Engineer: The target is a carrier domain-containing protein from Aquirufa: MNFKHWLITQIASEASIAEEEVDCDMAFEHFNLDSLSIVSISFEMESVFQLENVDPSLFSEFNTINKLCVWMENQQ

The starting antibody Fv, with heavy (HC) and light (LC) chains each numbered sequentially, is: VH: QVQLVQSGAEVKKPGASVKVSCKAFGYTFTFRYMHWVRQAPGQGLEWVGWIDPEDGETNYAQKFQGRVTMTRDTSISTAYMELSRLRSDDTAVYYCARQFDGLDAADIWGQGTMVTVSS VL: DIQMTQSPSSVSASVGDRVTIACRASESIGNFLNWYQQRPGKAPQLLIYAASRLKSGVPSRFSGSGSGTDFTLTINSLQPEDFATYYCQQNKKLPLTFGGGTKLEIK

In silico complex, binder last:
């Protein structure tokens, strides 16, 4: 699994930008995502990776793609 | 159009090495792992390994460890698989295949490269 | 390594038929199962990922089901272009492993 590239695809889609424009060290709040987008990504993450308890608050605690990837890798 | 174009067919003798290339078009080469999968004539699919084109990290199936080397050249968006100490049961079509959205599935496949190992 | 067993190894069917293909994993793989179609002389094409999610552009007559160890690919109302070999593949653990394939032939 490449969790980083999966997150890039989700952020690019929700923010309506090209994948090449996704800065993996930018805080999620700077991508102009609304709370429904974060909930949607959380639900997809739970479903696709069979993860437990993917709370949208993880996007505040691990507030960049690079940080959240480390958390995701530790759940395997 | 997103596509992968592989090098042409190879005929090798036992004990030789082969290096297959896979050139990527239509997407950012470093954004997806490249998988290599082989298929012996009339047989099923066998995973050989992957390379992360961003940093060159690799993972090989244990069966190929010590005989396979995967590399890339990001300046020409090209991945390579080299298999050494060839034997007759390495005869197969070798595919490169792009990782699907960070998942270990493959959505875009090269056309395949037939490698024939015969004495 | 996780062994993937497909059955049947081949099936003959007619256009319009419903066909099911089974895939079983040697240990639980959750929903980490993909299905591929391979036409003769062509590279495989991804049909289904995460056990049941259709890849974009795949006709709705294809469906996948199952979780854990037992999985099924179903093709409703077979079309001429569906005569191919089908492979399951697990992506729970490395090495990635494929089923032995199911060849779907015209009756």
């Amino acid at each position: 699994m490449n969790f980083k590239h999966w997150l890039i695809t989700q952020i690019a889609s929700e923010a309506s930008i090209a994948e090449e424009e996704v800065d993996c060290d930018m805080a999620f709040e700077h991508f102009n995502l609304d709370s429904l987008s974060i909930v949607s990504i959380s639900f997809e993450m739970e479903s696709v990776f069979q993860l437990e308890n993917v709370d949208p608050s993880l996007f505040s605690e691990f507030n960049t793609i690079n940080k959240l990837c480390v958390w995701m890798e530790n759940q395997q | 159009q997103v596509q992968l174009v592989q090098s042409g067919a190879e005929v090798k003798k036992p004990g030789a090495s082969v290096k297959v290339s896979c050139k990527a078009f239509g997407y950012t080469f470093t954004f997806r792992y490249m998988h290599w999968v082989r298929q012996a004539p009339g047989q099923g699919l066998e995973w050989v390994g992957w390379i992360d084109p961003e940093d060159g990290e690799t993972n090989y199936a244990q069966k190929f460890q010590g005989r396979v080397t995967m590399t890339r050249d990001t300046s020409i968006s090209t991945a390579y698989m080299e298999l050494s100490r060839l034997r007759s049961d390495d005869t197969a079509v070798y595919y490169c295949a792009r990782q699907f959205d960070g998942l270990d599935a493959a959505d875009i496949w090269g056309q395949g490269t037939m490698v024939t190992v015969s004495s | 390594d996780i062994q993937m067993t497909q059955s049947p190894s081949s099936v003959s069917a007619s256009v319009g038929d419903r066909v099911t293909i089974a895939c079983r994993a040697s240990e639980s793989i959750g929903n980490f199962l993909n299905w591929y179609q391979q036409r003769p002389g062509k590279a495989p094409q991804l049909l289904i990922y995460a056990a049941s999610r259709l890849k974009s552009g795949v006709p709705s007559r294809f469906s996948g089901s199952g979780s854990g160890t037992d999985f099924t690919l179903t093709i409703n109302s077979l079309q001429p272009e569906d005569f191919a070999t089908y492979y399951c593949q697990q992506n729970k653990k490395l090495p990635l492993t494929f089923g032995g394939g199911t060849k779907l032939e015209i009756k």

Analyst: All structures and binding outcomes here are computed predictions, with no experiment behind them.

Engineer: HC F31 in CDR-H1 rests against target H5, E19 and E20, and its backbone hydrogen-bonds to H5. Tell me if HC F31→H compromises predicted binding.

Analyst: Yes, predicted binding is compromised, so the start remains the working design. The mutant has no reliable placement on the target. Histidine is smaller and more polar, and may cover this patch less well than phenylalanine.

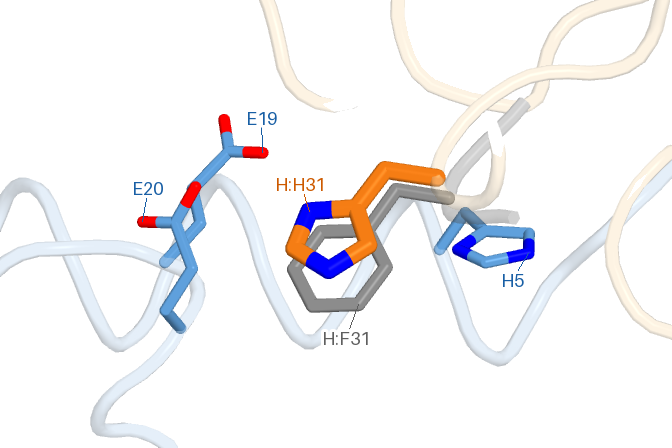
HC F31→H beside target H5, E19 and E20, with the old side chain gray, the new one orange and target residues blue. Each close-up shows one of several predicted models, with close polar atoms joined by dashes; the text counts only contacts that most of the models share.

Engineer: HC D104 in CDR-H3 hydrogen-bonds to the backbone of target M1. True or false: HC D104→G would outperform the working design.

Analyst: False, it is predicted to underperform, and its binding position is uncertain. Glycine has no side chain to make that bond, and it may also loosen the loop.

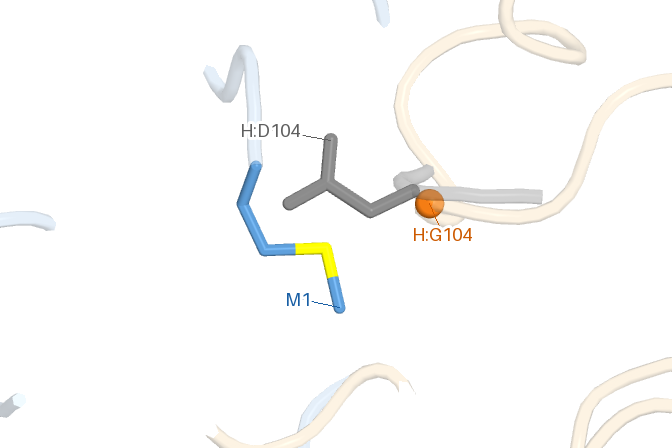
HC D104→G near target M1, overlaid on the earlier design's pose.

Engineer: HC G102, in the same loop, forms a backbone-to-backbone hydrogen bond with target N2. Would HC G102→Y be preferred for engaging the target?

Analyst: No, the working design is expected to bind better. No dependable complex emerges for the mutant. Where two backbones approach so closely, there may be little room for a tyrosine ring.

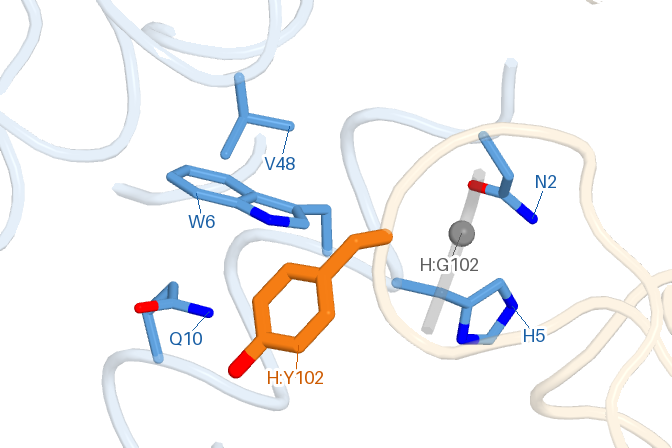
HC G102→Y on the earlier design's pose, with target N2, H5, W6, Q10 and V48.

Engineer: HC D101 lies against target T9, while LC G30 in CDR-L1 grazes target Q50. Does combining HC D101→N with LC G30→R compromise modelled binding?

Analyst: No, it's a predicted improvement, and this becomes the working design. HC N101 still meets T9, and LC R30 only brushes target F49, Q50 and Q76. LC N31 gains a hydrogen bond to the target V48 backbone, and framework residue LC S67 gains one to Q50. Packing is lost between HC F31 and target H5, and between LC F32 and Q50. A more positive binder may suit this acidic target, but neither mutation can be credited alone.

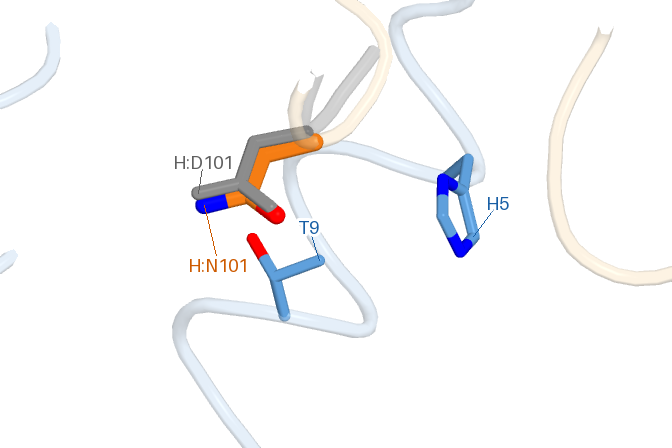
HC D101→N with target H5 and T9.

Engineer: LC F32 sits against target M1 and F49. LC R53 in CDR-L2 forms a salt bridge with target E44 and a hydrogen bond with S47. Tell me if LC F32→I plus LC R53→Y compromises predicted binding.

Analyst: Yes, the computed binding is far worse, and neither is kept. The mutant finds no convincing orientation. Losing an aromatic ring at one site and a positive charge at the other could both matter, but this pair cannot separate them.

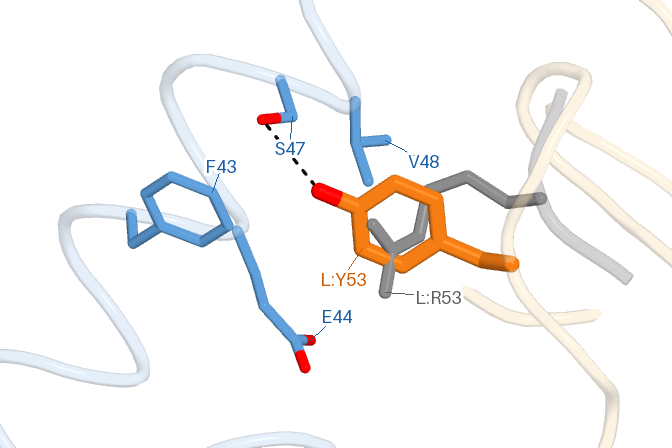
LC R53→Y with target F43, E44, S47 and V48.

Engineer: True or false: LC F32→Y alone, changing that ring beside target M1 and F49, would outperform the working design.

Analyst: True, it is predicted to outperform it, and it is carried forward. LC Y32 stays against F49 and adds a hydrogen bond to target Q76, while LC R30 now bonds to the F49 backbone. Tyrosine seems to preserve the aromatic packing while its hydroxyl reaches a polar partner.

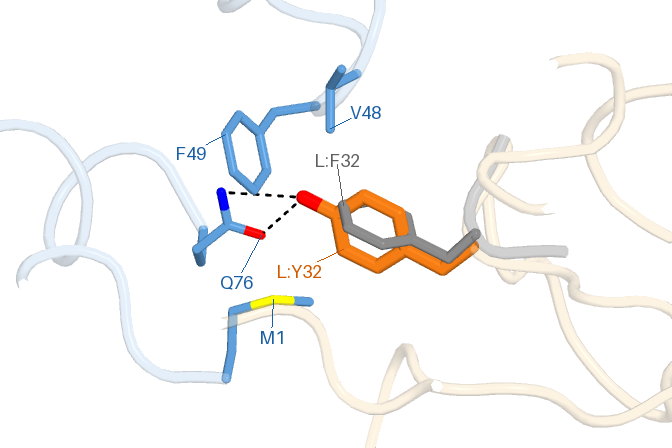
LC F32→Y with target M1, V48, F49 and Q76.

Engineer: With LC Y32 now engaging target F49 and Q76, would LC Y32→L be preferred over the working design?

Analyst: No, the working design binds far better in the predictions. Leucine touches target M1 instead. The bond from LC R30 to the F49 backbone disappears, and LC A50 and LC R53 lose their packing against target V48. Hydrophobicity alone apparently cannot replace a flat ring, which may also position its neighbours.

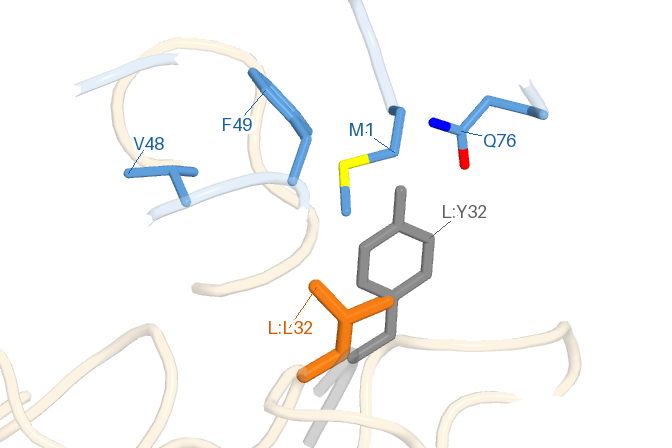
LC Y32→L with target M1, V48, F49 and Q76.

Engineer: LC N31 hydrogen-bonds to the backbones of target S47 and V48. It also lies against target Q50 and bonds to it through its own backbone. Does LC N31→E compromise modelled binding?

Analyst: Yes, modelled binding suffers severely, so asparagine stays. There is no trustworthy structure, but chemistry suggests a reason. Asparagine's amide can donate hydrogen bonds to backbone carbonyls, whereas the longer, negatively charged glutamate cannot.

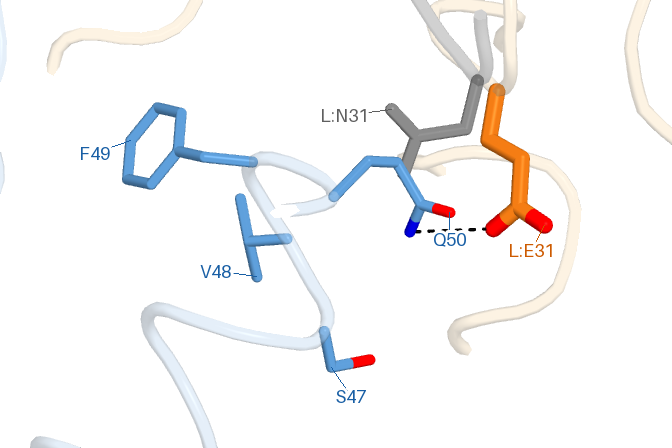
LC N31→E with target S47, V48, F49 and Q50.

Engineer: HC Y33 in CDR-H1 contacts target N2, and HC D104 bonds to the target M1 backbone. Tell me if HC Y33→I with HC D104→V compromises predicted binding.

Analyst: Yes, the predicted loss is large, and the mutant cannot be placed with confidence. Valine cannot reproduce aspartate's hydrogen bond, and isoleucine lacks tyrosine's broad face. Either or both could be responsible.

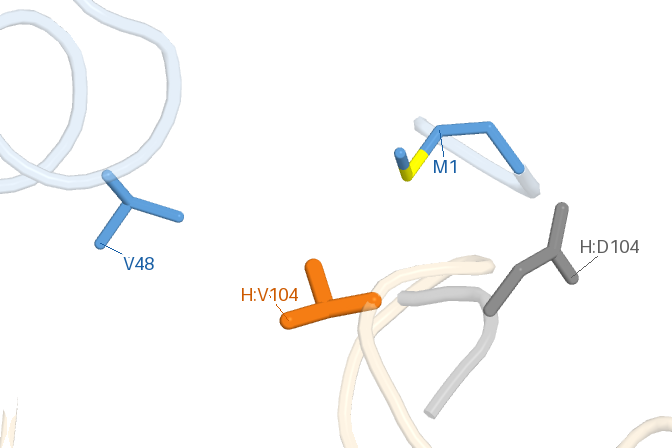
HC D104→V near target M1 and V48, overlaid on the earlier design's pose.

Engineer: Take those same contacts with target N2 and M1. True or false: HC Y33→I with HC D104→F would outperform the working design.

Analyst: False, it is expected to underperform by a wide margin, again without a settled pose. A larger hydrophobic residue at HC 104 doesn't rescue the pair. Both mutants share HC Y33→I, so the cost of each position remains unclear, and both original residues stay.

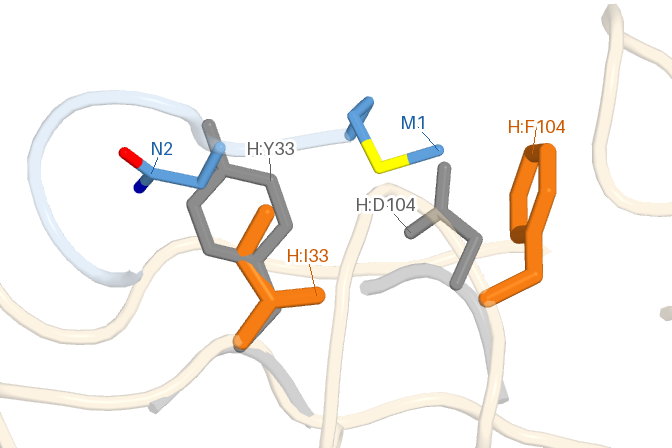
HC Y33→I and HC D104→F on the earlier design's pose, with target M1 and N2.

Engineer: LC Y32 still has its ring against target F49 and its bond to Q76. Would LC Y32→T be preferred for engaging the target?

Analyst: No, the working design is predicted to bind much better. Threonine makes no consistent target contact. LC R30 loses its bond to the F49 backbone, and LC A50 its packing with target V48. A hydroxyl on so short a side chain probably cannot span the gap.

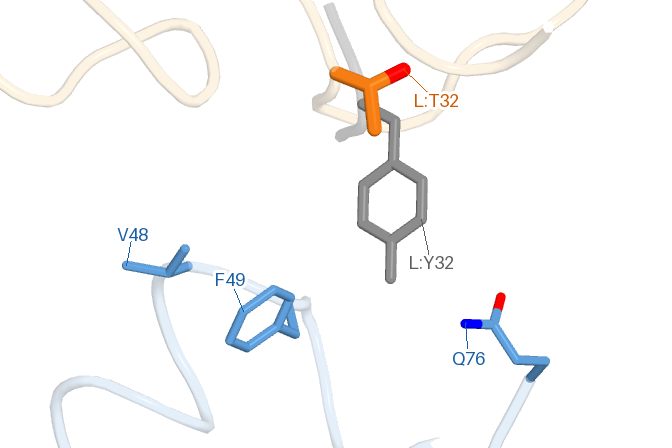
LC Y32→T with target V48, F49 and Q76.

Engineer: HC Q99 in CDR-H3 only skims target N2. Does HC Q99→D compromise modelled binding relative to the working design?

Analyst: No, it's a large predicted improvement, and it joins the working design. HC D99 makes only marginal contact with target H5, but the HC G102 backbone gains a hydrogen bond to that histidine. Direct contact hardly explains the size of the gain. Aspartate may help shape the loop or favor the nearby histidine electrostatically.

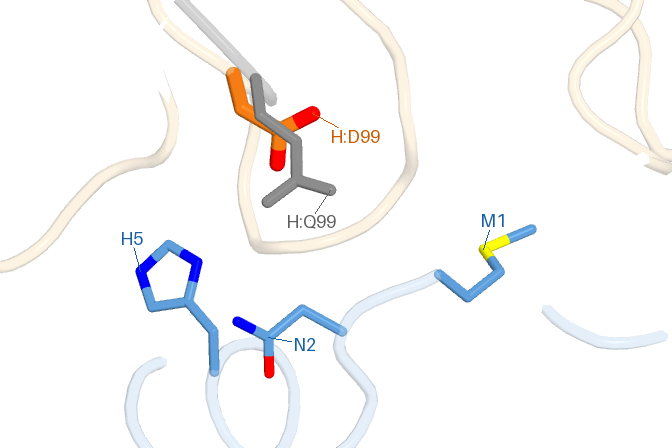
HC Q99→D with target M1, N2 and H5.

Engineer: LC R53 pairs with target E44, hydrogen-bonds to S47 and leans on V48. Tell me if LC R53→Y by itself compromises predicted binding.

Analyst: Yes, predicted binding weakens, so arginine stays. Tyrosine bonds to S47 and rests against it, but the E44 salt bridge and V48 contact are gone. Keeping the serine bond apparently doesn't make up for losing arginine's charge and long aliphatic stem.

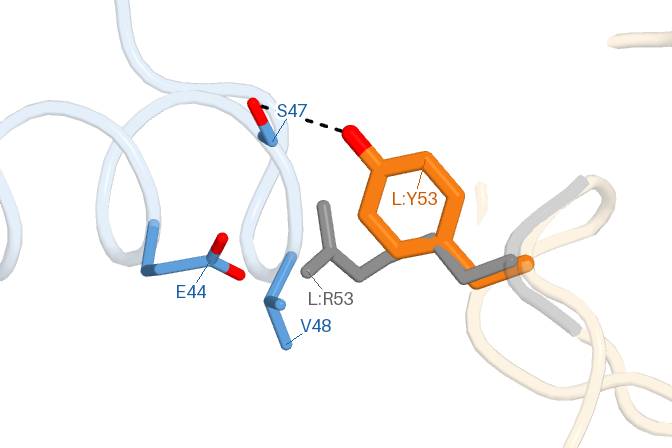
LC R53→Y with target E44, S47 and V48.

Engineer: HC D99 is just within reach of target H5. True or false: HC D99→N would outperform the working design.

Analyst: False, it is computed to underperform. Asparagine holds no steady contact with the target. HC Y33 gains packing against H5, but HC F31 loses its backbone bond to that histidine, and HC R32 loses both its bond and its packing there. Since asparagine and aspartate are similar in size, the carboxylate probably helps organize the residues around H5.

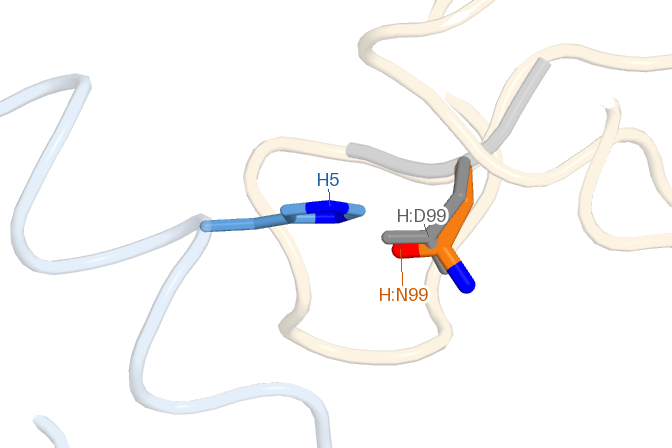
HC D99→N with target H5.

Engineer: LC R30 hydrogen-bonds to the backbone of target F49. Would LC R30→Y be preferred over the working design?

Analyst: No, the working design is expected to bind far better. Tyrosine settles against target Q50 without making the F49 bond. The bonds from LC Y32 to target Q76 and from LC S67 to Q50 also vanish. The rigid ring may disturb a polar network that flexible arginine accommodates.

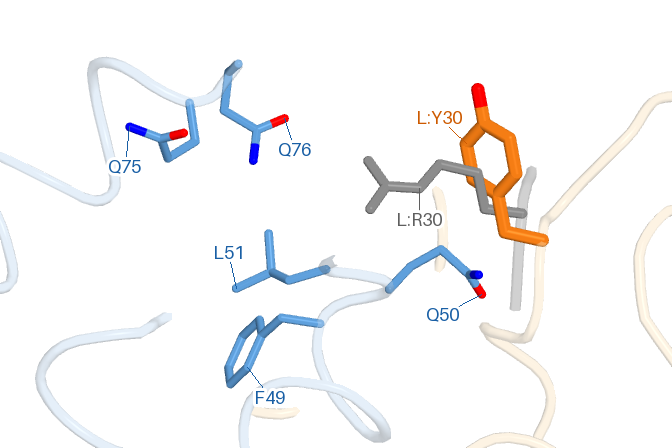
LC R30→Y with target F49, Q50, L51, Q75 and Q76.

Engineer: HC D99 lightly contacts target H5, and HC N101 rests on target T9. Does HC D99→Y with HC N101→Q compromise modelled binding?

Analyst: Yes, modelled binding is much worse, with no credible docked arrangement, so neither is kept. Tyrosine removes the carboxylate and adds bulk, while glutamine lengthens the side chain facing T9. The loop may become crowded, though neither mutation is isolated here.

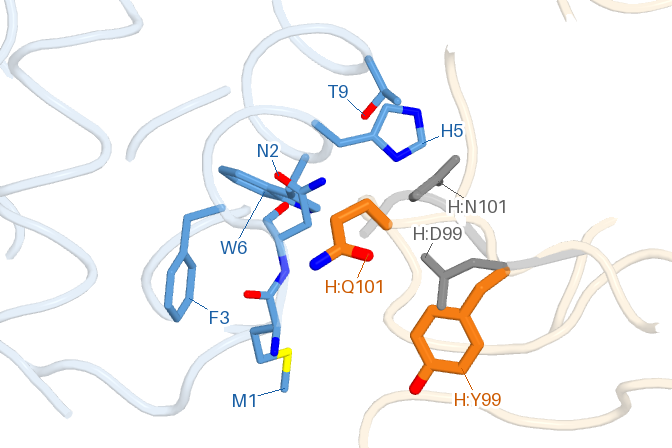
HC D99→Y and HC N101→Q on the earlier design's pose, with target M1, N2, F3, H5, W6 and T9.

Engineer: Which design ranks highest overall?

Analyst: The one carrying HC Q99→D, HC D101→N, LC G30→R and LC F32→Y. Its predicted binding is far better than the start's, and its interface is modelled with confidence. Its sequence is: VH: QVQLVQSGAEVKKPGASVKVSCKAFGYTFTFRYMHWVRQAPGQGLEWVGWIDPEDGETNYAQKFQGRVTMTRDTSISTAYMELSRLRSDDTAVYYCARDFNGLDAADIWGQGTMVTVSS VL: DIQMTQSPSSVSASVGDRVTIACRASESIRNYLNWYQQRPGKAPQLLIYAASRLKSGVPSRFSGSGSGTDFTLTINSLQPEDFATYYCQQNKKLPLTFGGGTKLEIK

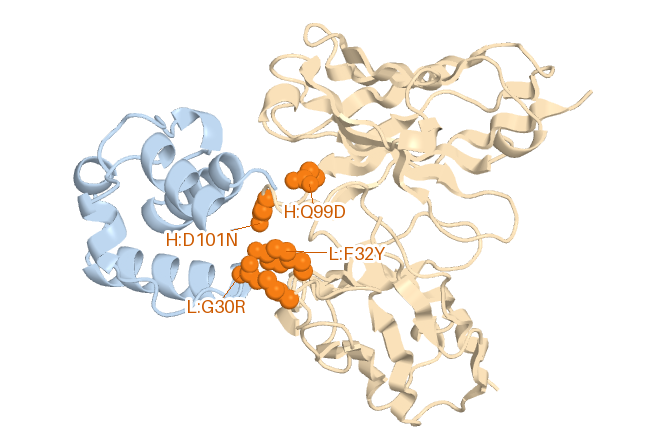
The whole final complex, with the target pale blue, the binder pale orange and side chains that differ from the start as orange spheres.

Engineer: What does this target want from a binder?

Analyst: On the heavy chain, the predictions favor a close fit around the target's N-terminus and first helix. That means aspartate at HC 99 near H5, glycine at HC 102 for backbone bonds to N2 and H5, and aspartate at HC 104 for the M1 backbone. Phenylalanine at HC 31 covers target E19 and E20, and asparagine at HC 101 sits on T9. HC T28 bonds to target E20, HC R32 engages H5 and E19, and HC L103 nestles among W6, V48 and F49, though no mutant probes those three binder positions.

On the light chain, they favor arginine at LC 30 and asparagine at LC 31 as donors to the target backbone from S47 to F49. Tyrosine at LC 32 supplies both a ring for F49 and a bond to Q76, and arginine at LC 53 complements target E44.

They disfavor leucine or threonine at LC 32, glutamate at LC 31, histidine at HC 31, tyrosine at LC 30, LC 53 or HC 102, and loss of the aspartate at HC 99 or HC 104.